Designing a minibinder against a passerine galectin

The target is a galectin from Passeriformes, the perching birds, and belongs to a family of sugar-binding proteins. The site consists of two β-strands and the loops beside them, which offer backbone hydrogen bonds, hydrophobic side chains and several charges.

Target sequence: MTPTIKKPKAQKDQREAARSMEGNIEILNLNMKPGNTLKVKGKISADTVGFSINLGCSSRDLALHFNPRFNESVIVCNSKCSDFWQTEHRDHHLPFFRGCTVKFFIEMLSDKFRVKLPDGHEVCFPNRHGYHNINYISIVGGLKIISFKMT

Starting binder, 92 residues: MSDLTEEEAAEILENATVEVELDEDGTIYSASFKFPDLEVIRGPGGSTELTEDSFIVFRFPLEGASLWFVLTKEDGKVVVEKSTEPPAELLQ

Folding the sequences together gives this model.
């Protein structure tokens, strides 16, 4: 049963530009394990300050926060425990460009995460809290996801 | 006036389509979400296992509302439940 009251679609077409999906998605009850790889393909917004891919067990507990920042020309990685950010890792090799479509990979290993960037550079970040699986993924900011695949 | 009304969110959800591909062992290979007035978004697939006793939830925040999709498996087939409210499965 569809619990909806419909609006005329013709008026919605004229307001298409004012209604857009945020660059956000949350995925819950996932089971990513060591040996699994996330393949991410998306378009970076032309005017964004950055985006993040977050892997953990909740929004408060993250094994990996992967955060390209365009205004600082840096990739920031961090972890979060009980809603407290820990020590940042910074990599000043940023092979992402605003307005472009990108494809990159996040590999989970038992002792670290390995992010394979479009130009072949890798960013590694330790599995600080010994996660055996990732149940929660979020994508925030100026990355419009085209495809998101785990293998 | 920037937030969607309940009726607006329900209309978007009613017109959304979800395509789910299973691999040969019944694991979700991919899930694709298409919204008529919004950009196409694809979800995770591959080694994400969906069993008869489990579920996977996708939440898409949109202008003060949320679009929820719950993927479950019944009799070997994927069942997709769509809602503007948090699914009951998350309340357990």
């Amino acid at each position: 049963m569809t619990p909806t009251i419909k609006k005329p679609k013709a008026q919605k077409d004229q307001r298409e530009a004012a209604r857009s999906m945020e660059g956000n998605i949350e995925i819950l009850n996932l089971n990513m394990k060591p040996g699994n790889t996330l393949k991410v393909k998306g378009k970076i917004s032309a005017d964004t300050v950055g985006f993040s891919i977050n892997l953990g067990c909740s929004s408060r507990d993250l094994a990996l926060h992967f955060n390209p920042r365009f205004n600082e020309s840096v990739i920031v990685c961090n972890s979060k425990c009980s809603d407290f950010w820990q020590t940042e890792h910074r990599d000043h090799h940023l092979p992402f460009f605003r307005g472009c479509t990108v494809k990159f990979f996040i590999e989970m290993l038992s002792d670290k995460f390995r992010v394979k960037l479009p130009d072949g550079h890798e960013v590694c970040f330790p599995n600080r809290h010994g996660y055996h699986n990732i149940n929660y993924i979020s994508i925030v900011g100026g990355l419009k996801i085209i495809s998101f695949k785990m293998t | 006036m920037s937030d969607l009304t309940e009726e607006e969110a329900a209309e978007i959800l009613e017109n959304a389509t979800v395509e789910v591909e299973l691999d040969e062992d019944g694991t979700i290979y991919s899930a694709s979400f298409k919204f008529p007035d919004l950009e196409v978004i694809r979800g995770p697939g591959g080694s994400t296992e969906l069993t008869e006793d489990s579920f996977i939830v996708f939440r898409f925040p949109l202008e003060g509302a949320s679009l929820w999709f719950v993927l479950t498996k019944e009799d070997g087939k994927v069942v997709v439940e769509k809602s503007t409210e948090p699914p009951a499965e998350l309340l357990q």

At the start, the binder's third strand meets the target around Phe148 and Met150, while its fourth runs along target Asn24 to Asn29. Binder loops reach target Arg19, Ser20 and Lys144. All structures and binding effects described here are computed, and none has been measured. Each variant is made from the working design, meaning the best one so far.

1. What happens with tyrosine in place of Ile56 and lysine in place of Glu63? The pair is predicted to be deleterious and is dropped. Binder Ile56 grazes target Ile27 to Asn29, and binder Glu63 rests against target Arg19. Lysine might repel that arginine, but the variant cannot be placed reliably, and neither mutation can be blamed alone.

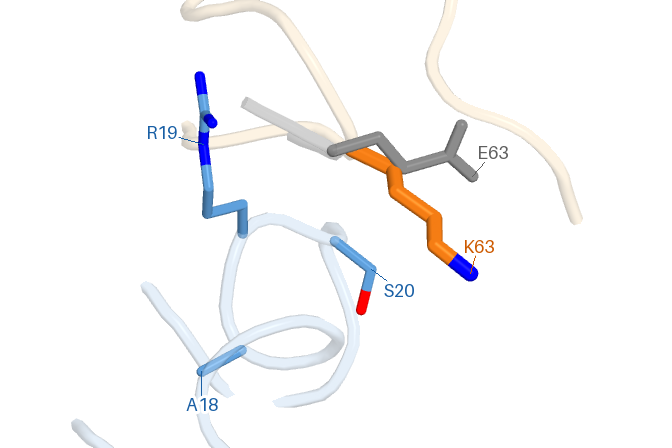
Lysine (orange) in place of binder Glu63 (gray), with target Ala18, Arg19 and Ser20 in blue. These views use one predicted model apiece and draw its polar contacts as dashes; a bond that most other predictions lack is treated as absent in the text.

2. How does the binder fare with tryptophan in place of Phe60 and glutamine in place of Glu63? Together they are expected to hurt. Phe60, on the binder's fourth strand, lies against target Met21 and Ile25, where a larger ring may fit poorly. Glutamine also removes a negative charge near target Arg19. Without a dependable model of this complex, both explanations are guesses.

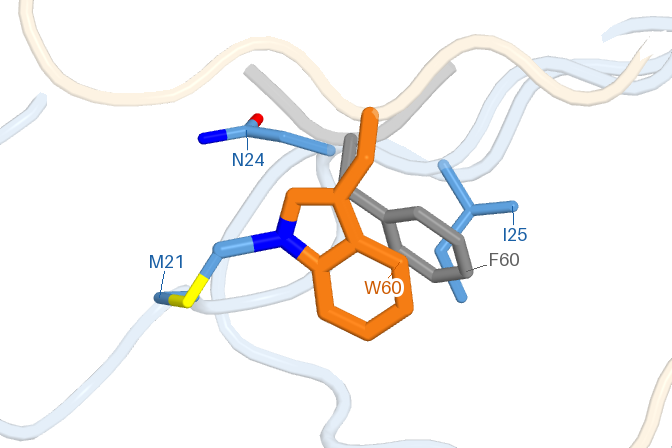
Tryptophan in place of binder Phe60, with target Met21, Asn24 and Ile25.

3. What about glutamate in place of Gly43? This is computed to be unfavorable, so the starting design stays. The glycine, on the third strand, only brushes target Phe148 and Lys149. A side chain might crowd the strand or restrict its shape, though the variant's placement is too uncertain to tell.

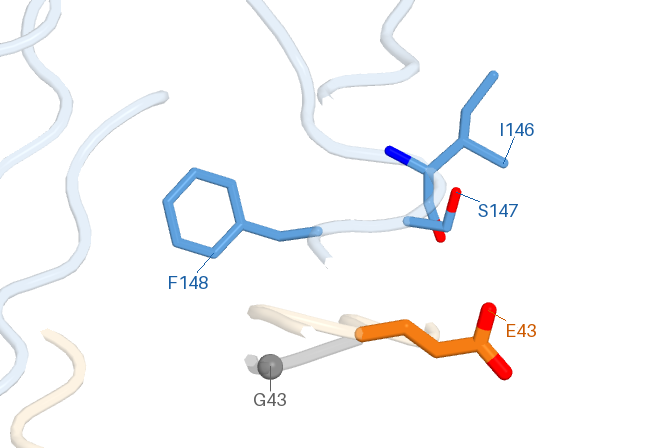
Glutamate in place of binder Gly43, overlaid on the earlier pose, with target Ile146, Ser147 and Phe148.

4. What comes of leucine in place of Gly46 and threonine in place of Pro61? The pair is predicted to stabilize the complex and enters the working design. The binder shifts: its residue 46 now makes a backbone hydrogen bond to target Phe148 instead of Met150, and its Leu38 leaves target Arg19. Binder Thr61 bonds to the backbone of target Asn24, which proline merely leaned on. Threonine has the backbone NH that proline lacks and may extend the strand pairing, but the two mutations are not tested separately.

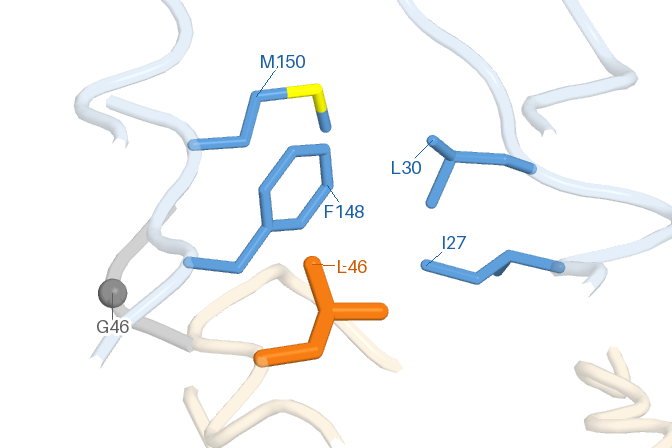
Leucine in place of binder Gly46, with the old binder overlaid on the new pose beside target Ile27, Leu30, Phe148 and Met150.

5. What do glutamate in place of Val40 and glutamate in place of Gly45 do? They are computed to be favorable, and both are kept. Binder Glu45 retains the backbone bond that glycine now makes to target Phe148, adding packing and a salt bridge with target Lys149. In the binder's loop, Glu40 has no steady partner where valine grazed target Lys144, and Glu39 loses its bridge to that lysine. The new charge pair may contribute, though its share is unknown.

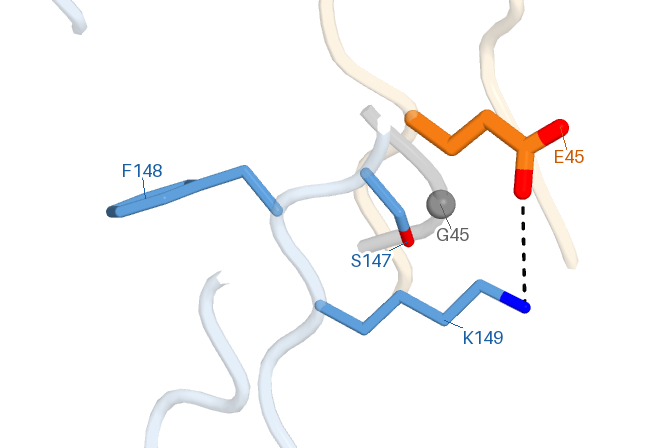
Glutamate in place of binder Gly45, with target Ser147, Phe148 and Lys149.

6. Does arginine in place of Glu63 matter? It is predicted to be neutral and is not adopted. By now this binder loop residue has no lasting target contact, and arginine only skims target Ser20 as the binder shifts. Its charge seems to count for little here.

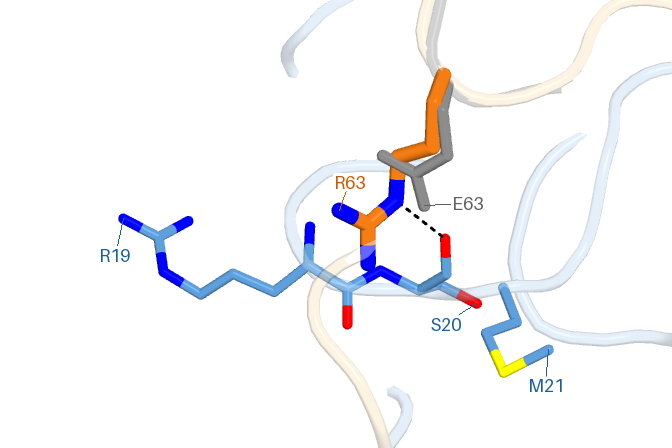
Arginine in place of binder Glu63, with the old binder overlaid on the new pose beside target Arg19, Ser20 and Met21.

7. How does isoleucine in place of Phe58 fare? It is expected to help and joins the working design. Phenylalanine sits against target Ile27, whereas isoleucine lightly touches target Ile25 and Glu26. As the binder resettles, its Glu40 forms a salt bridge with target Lys144, its Pro44 meets target Ile145, and its Glu45 gains a backbone bond to target Ile146, although its Leu46 leaves target Leu30. The smaller, strand-favoring side chain may let its neighbors fit better.

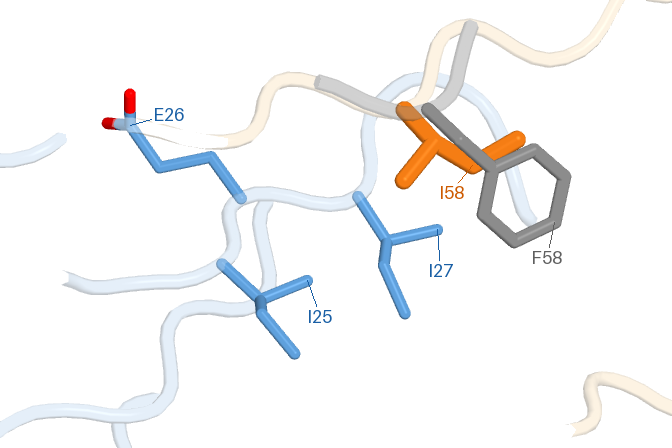
Isoleucine in place of binder Phe58, with target Ile25, Glu26 and Ile27.

8. What follows from methionine in place of Ser47 and arginine in place of Leu62? The variant is predicted to destabilize the complex. Methionine preserves serine's backbone bonds to target Phe148 and Met150, but arginine gives up leucine's hydrophobic contact with target Met21 and hardly reaches target Glu22. The binder moves, separating its Leu38 from target Met21 and its Glu40 from target Lys144. Poorer packing around Met21 is a plausible cause, but either mutation could contribute.

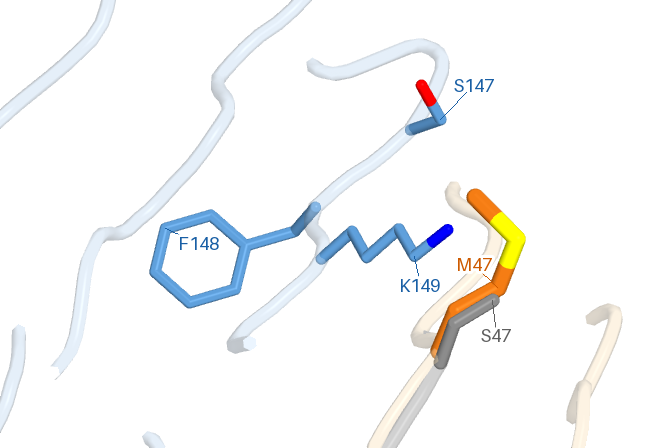
Methionine in place of binder Ser47, with target Ser147, Phe148 and Lys149.

9. And proline in place of Ser47? This is computed to be strongly unfavorable. The backbone bonds to target Phe148 and Met150 disappear, leaving proline against target Met150 and Thr151. Binder Leu38, Glu40 and Pro44 also lose contacts as the pose changes. Proline cannot donate a backbone hydrogen bond and probably disrupts the third strand's pairing.

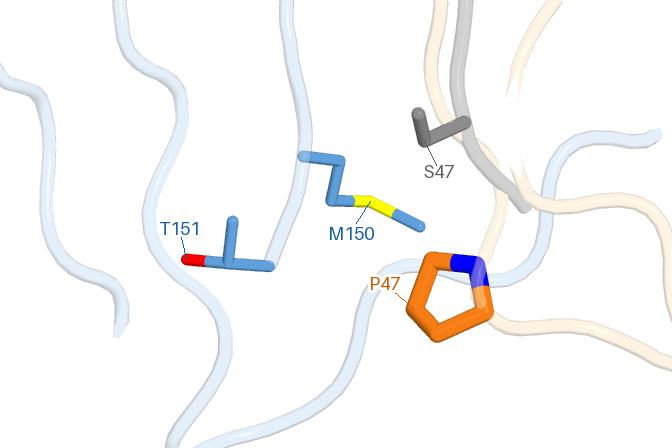
Proline in place of binder Ser47, with the old binder overlaid on the new pose beside target Met150 and Thr151.

10. What is the effect of lysine in place of Glu39? It is expected to make little difference, so glutamate stays. The binder's loop glutamate lies against target Arg19, while lysine finds no steady partner. That contact appears dispensable at this stage.

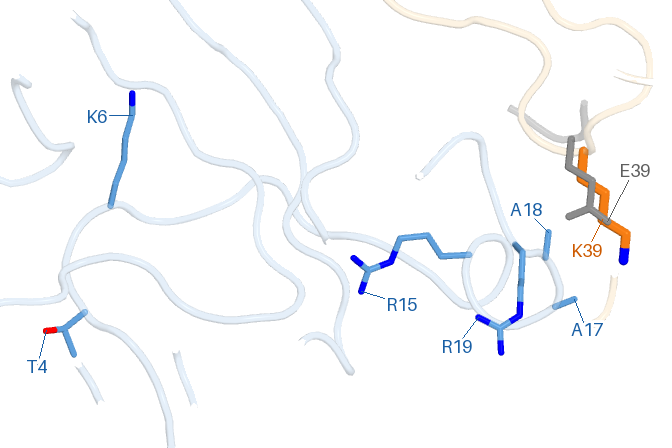
Lysine in place of binder Glu39, with target residues including Arg15, Ala18 and Arg19.

11. What does serine in place of Asp3 do? The mutation is predicted to be neutral and is left out. Near the binder's N-terminus, aspartate has no stable target contact and serine just grazes target Arg19, consistent with a peripheral position.

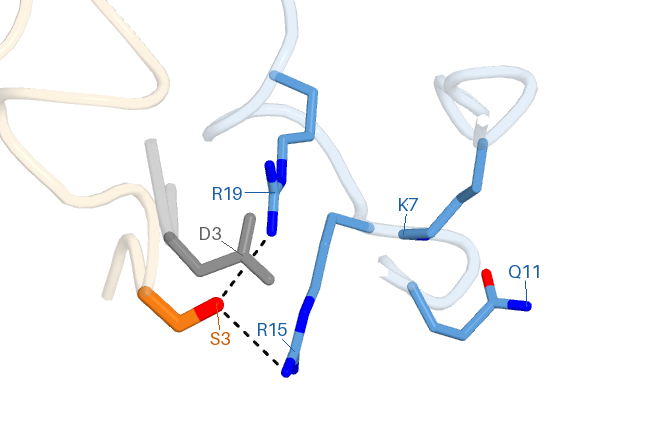
Serine in place of binder Asp3, with target Lys7, Gln11, Arg15 and Arg19.

12. How about methionine in place of Pro44? It is expected to hurt. The third-strand proline nestles against target Ile25 and Ile145, whereas methionine only brushes target Phe148. The binder shifts, and its Leu38 leaves target Met21. The compact ring seems to suit this hydrophobic patch better than a long, flexible chain.

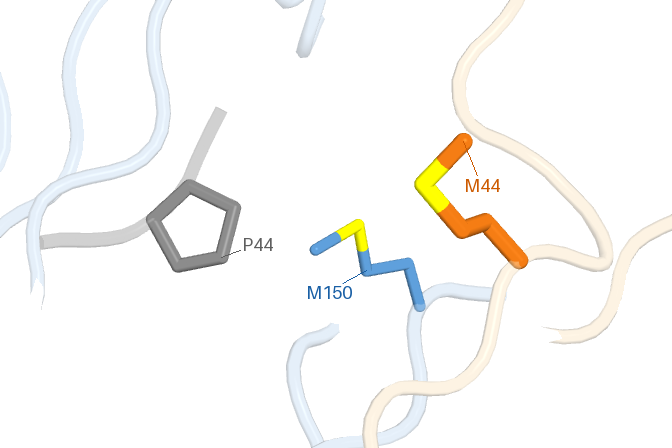
Methionine in place of binder Pro44, with the old binder overlaid on the new pose beside target Met150.

13. What happens with methionine in place of Phe60? This is predicted to be highly deleterious. Packing against target Ile25 gives way to a glancing contact with target Asn24, and the displaced binder loses the salt bridge from its Glu40 to target Lys144. Since the tryptophan-containing variant also fares worse, the position may need phenylalanine's particular size and shape.

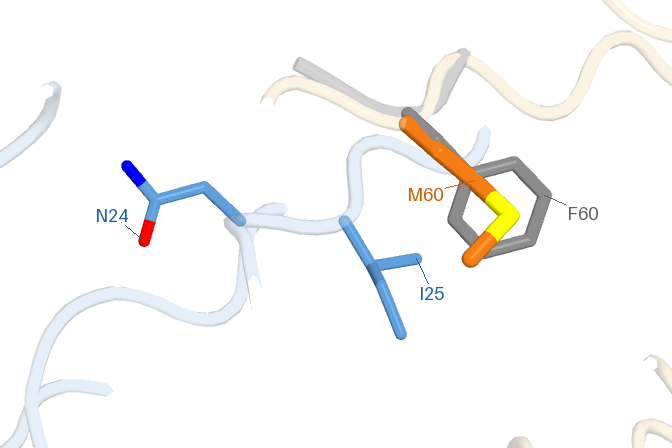
Methionine in place of binder Phe60, with target Asn24 and Ile25.

14. What comes of tryptophan in place of Ser47? It is computed to be unfavorable. The backbone bonds to target Phe148 and Met150 survive, as does contact with target Lys149. However, the binder moves, parting its Leu38 from target Met21 and its Ile56 from target Leu30. Bulk here may disturb packing elsewhere, which would also fit the variant carrying methionine at this position.

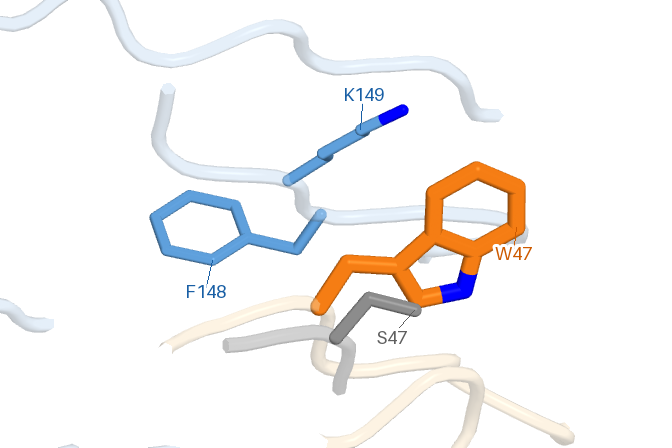
Tryptophan in place of binder Ser47, with target Phe148 and Lys149.

15. How does aspartate in place of Glu45 compare? It is predicted to destabilize the complex. Glutamate bonds through its backbone to target Ile146 and Phe148 and lies against target Ser147, while aspartate simply rests on target Lys149. Binder Leu38, Glu40 and Pro44 lose contacts in the altered pose. The charge is unchanged, so aspartate's shorter reach or weaker preference for strands may be responsible.

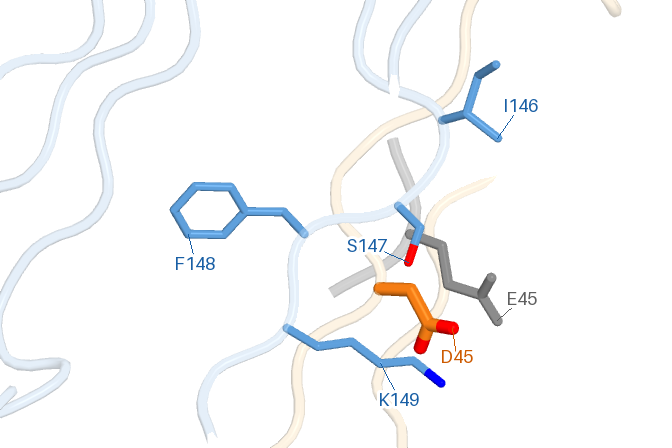
Aspartate in place of binder Glu45, with target Ile146 through Lys149.

16. What about threonine in place of Ser30? It is predicted to be highly beneficial and is carried forward. Neither residue, on the binder's second strand, steadily touches the target. Elsewhere, binder Glu40 gains a backbone bond to target Arg19 and contact with target Ser20. Threonine's β-branching may steady the binder's sheet, but no direct contact at this position explains the gain.

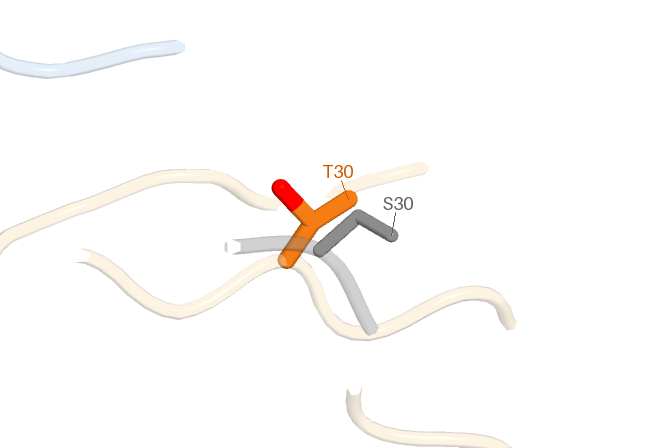
Threonine in place of binder Ser30, with no target residue near enough to draw.

17. What do threonine in place of Gly43 and phenylalanine in place of Ile58 do? Together they are expected to hurt greatly. Binder residue 43 grazes target Ile146 either way, and phenylalanine regains its contact with target Ile27. Yet the binder shifts, pulling its Leu13 and Phe35 off target Met21 and its Leu38 off target Ser20. The result agrees with variants 3 and 7, though the blame cannot be divided between the mutations.

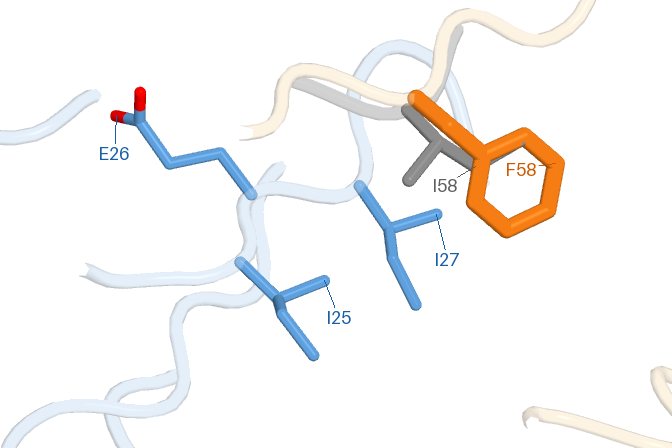
Phenylalanine in place of binder Ile58, with target Ile25, Glu26 and Ile27.

The best design is variant 16, which carries Thr30, Glu40, Glu45, Leu46, Ile58 and Thr61. It is computed to be far more favorable than the start, and its interface is modelled with confidence.

Final binder: MSDLTEEEAAEILENATVEVELDEDGTIYTASFKFPDLEEIRGPELSTELTEDSFIVIRFTLEGASLWFVLTKEDGKVVVEKSTEPPAELLQ

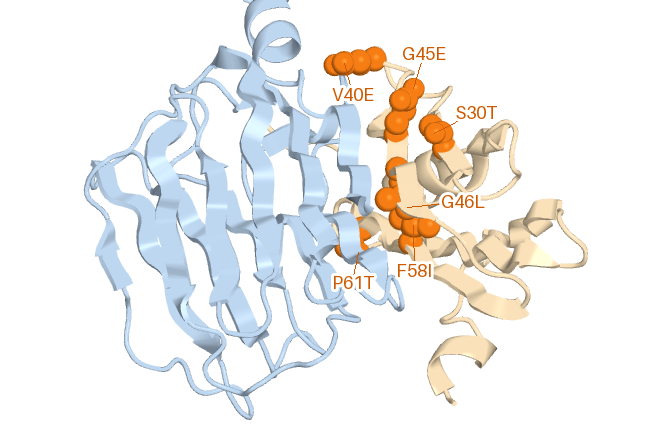
The final complex, with the target pale blue, the binder pale orange and side chains that differ from the start as orange spheres.

The predictions favor a binder that pairs its backbone with both target strands. Binder Glu45 and Ser47 bond along target Ile146, Phe148 and Met150, while binder Val57, Arg59 and Thr61 bond to target Leu28, Glu26 and Asn24. Hydrophobic side chains complete the fit: binder Phe60 covers target Met21 and Ile25, compact binder Pro44 meets target Ile25 and Ile145, and binder Leu13, Phe35, Leu38 and Leu62 gather around target Met21. Salt bridges join binder Glu40 to target Lys144 and binder Arg59 to target Glu26.

Within the binder, the predictions also favor small serine at 47, isoleucine over phenylalanine at 58, and threonine at 30, away from the interface. They argue against proline or bulk at 47, aspartate at 45, methionine at 44 or 60 and, less certainly, replacing Gly43 or putting arginine at 62.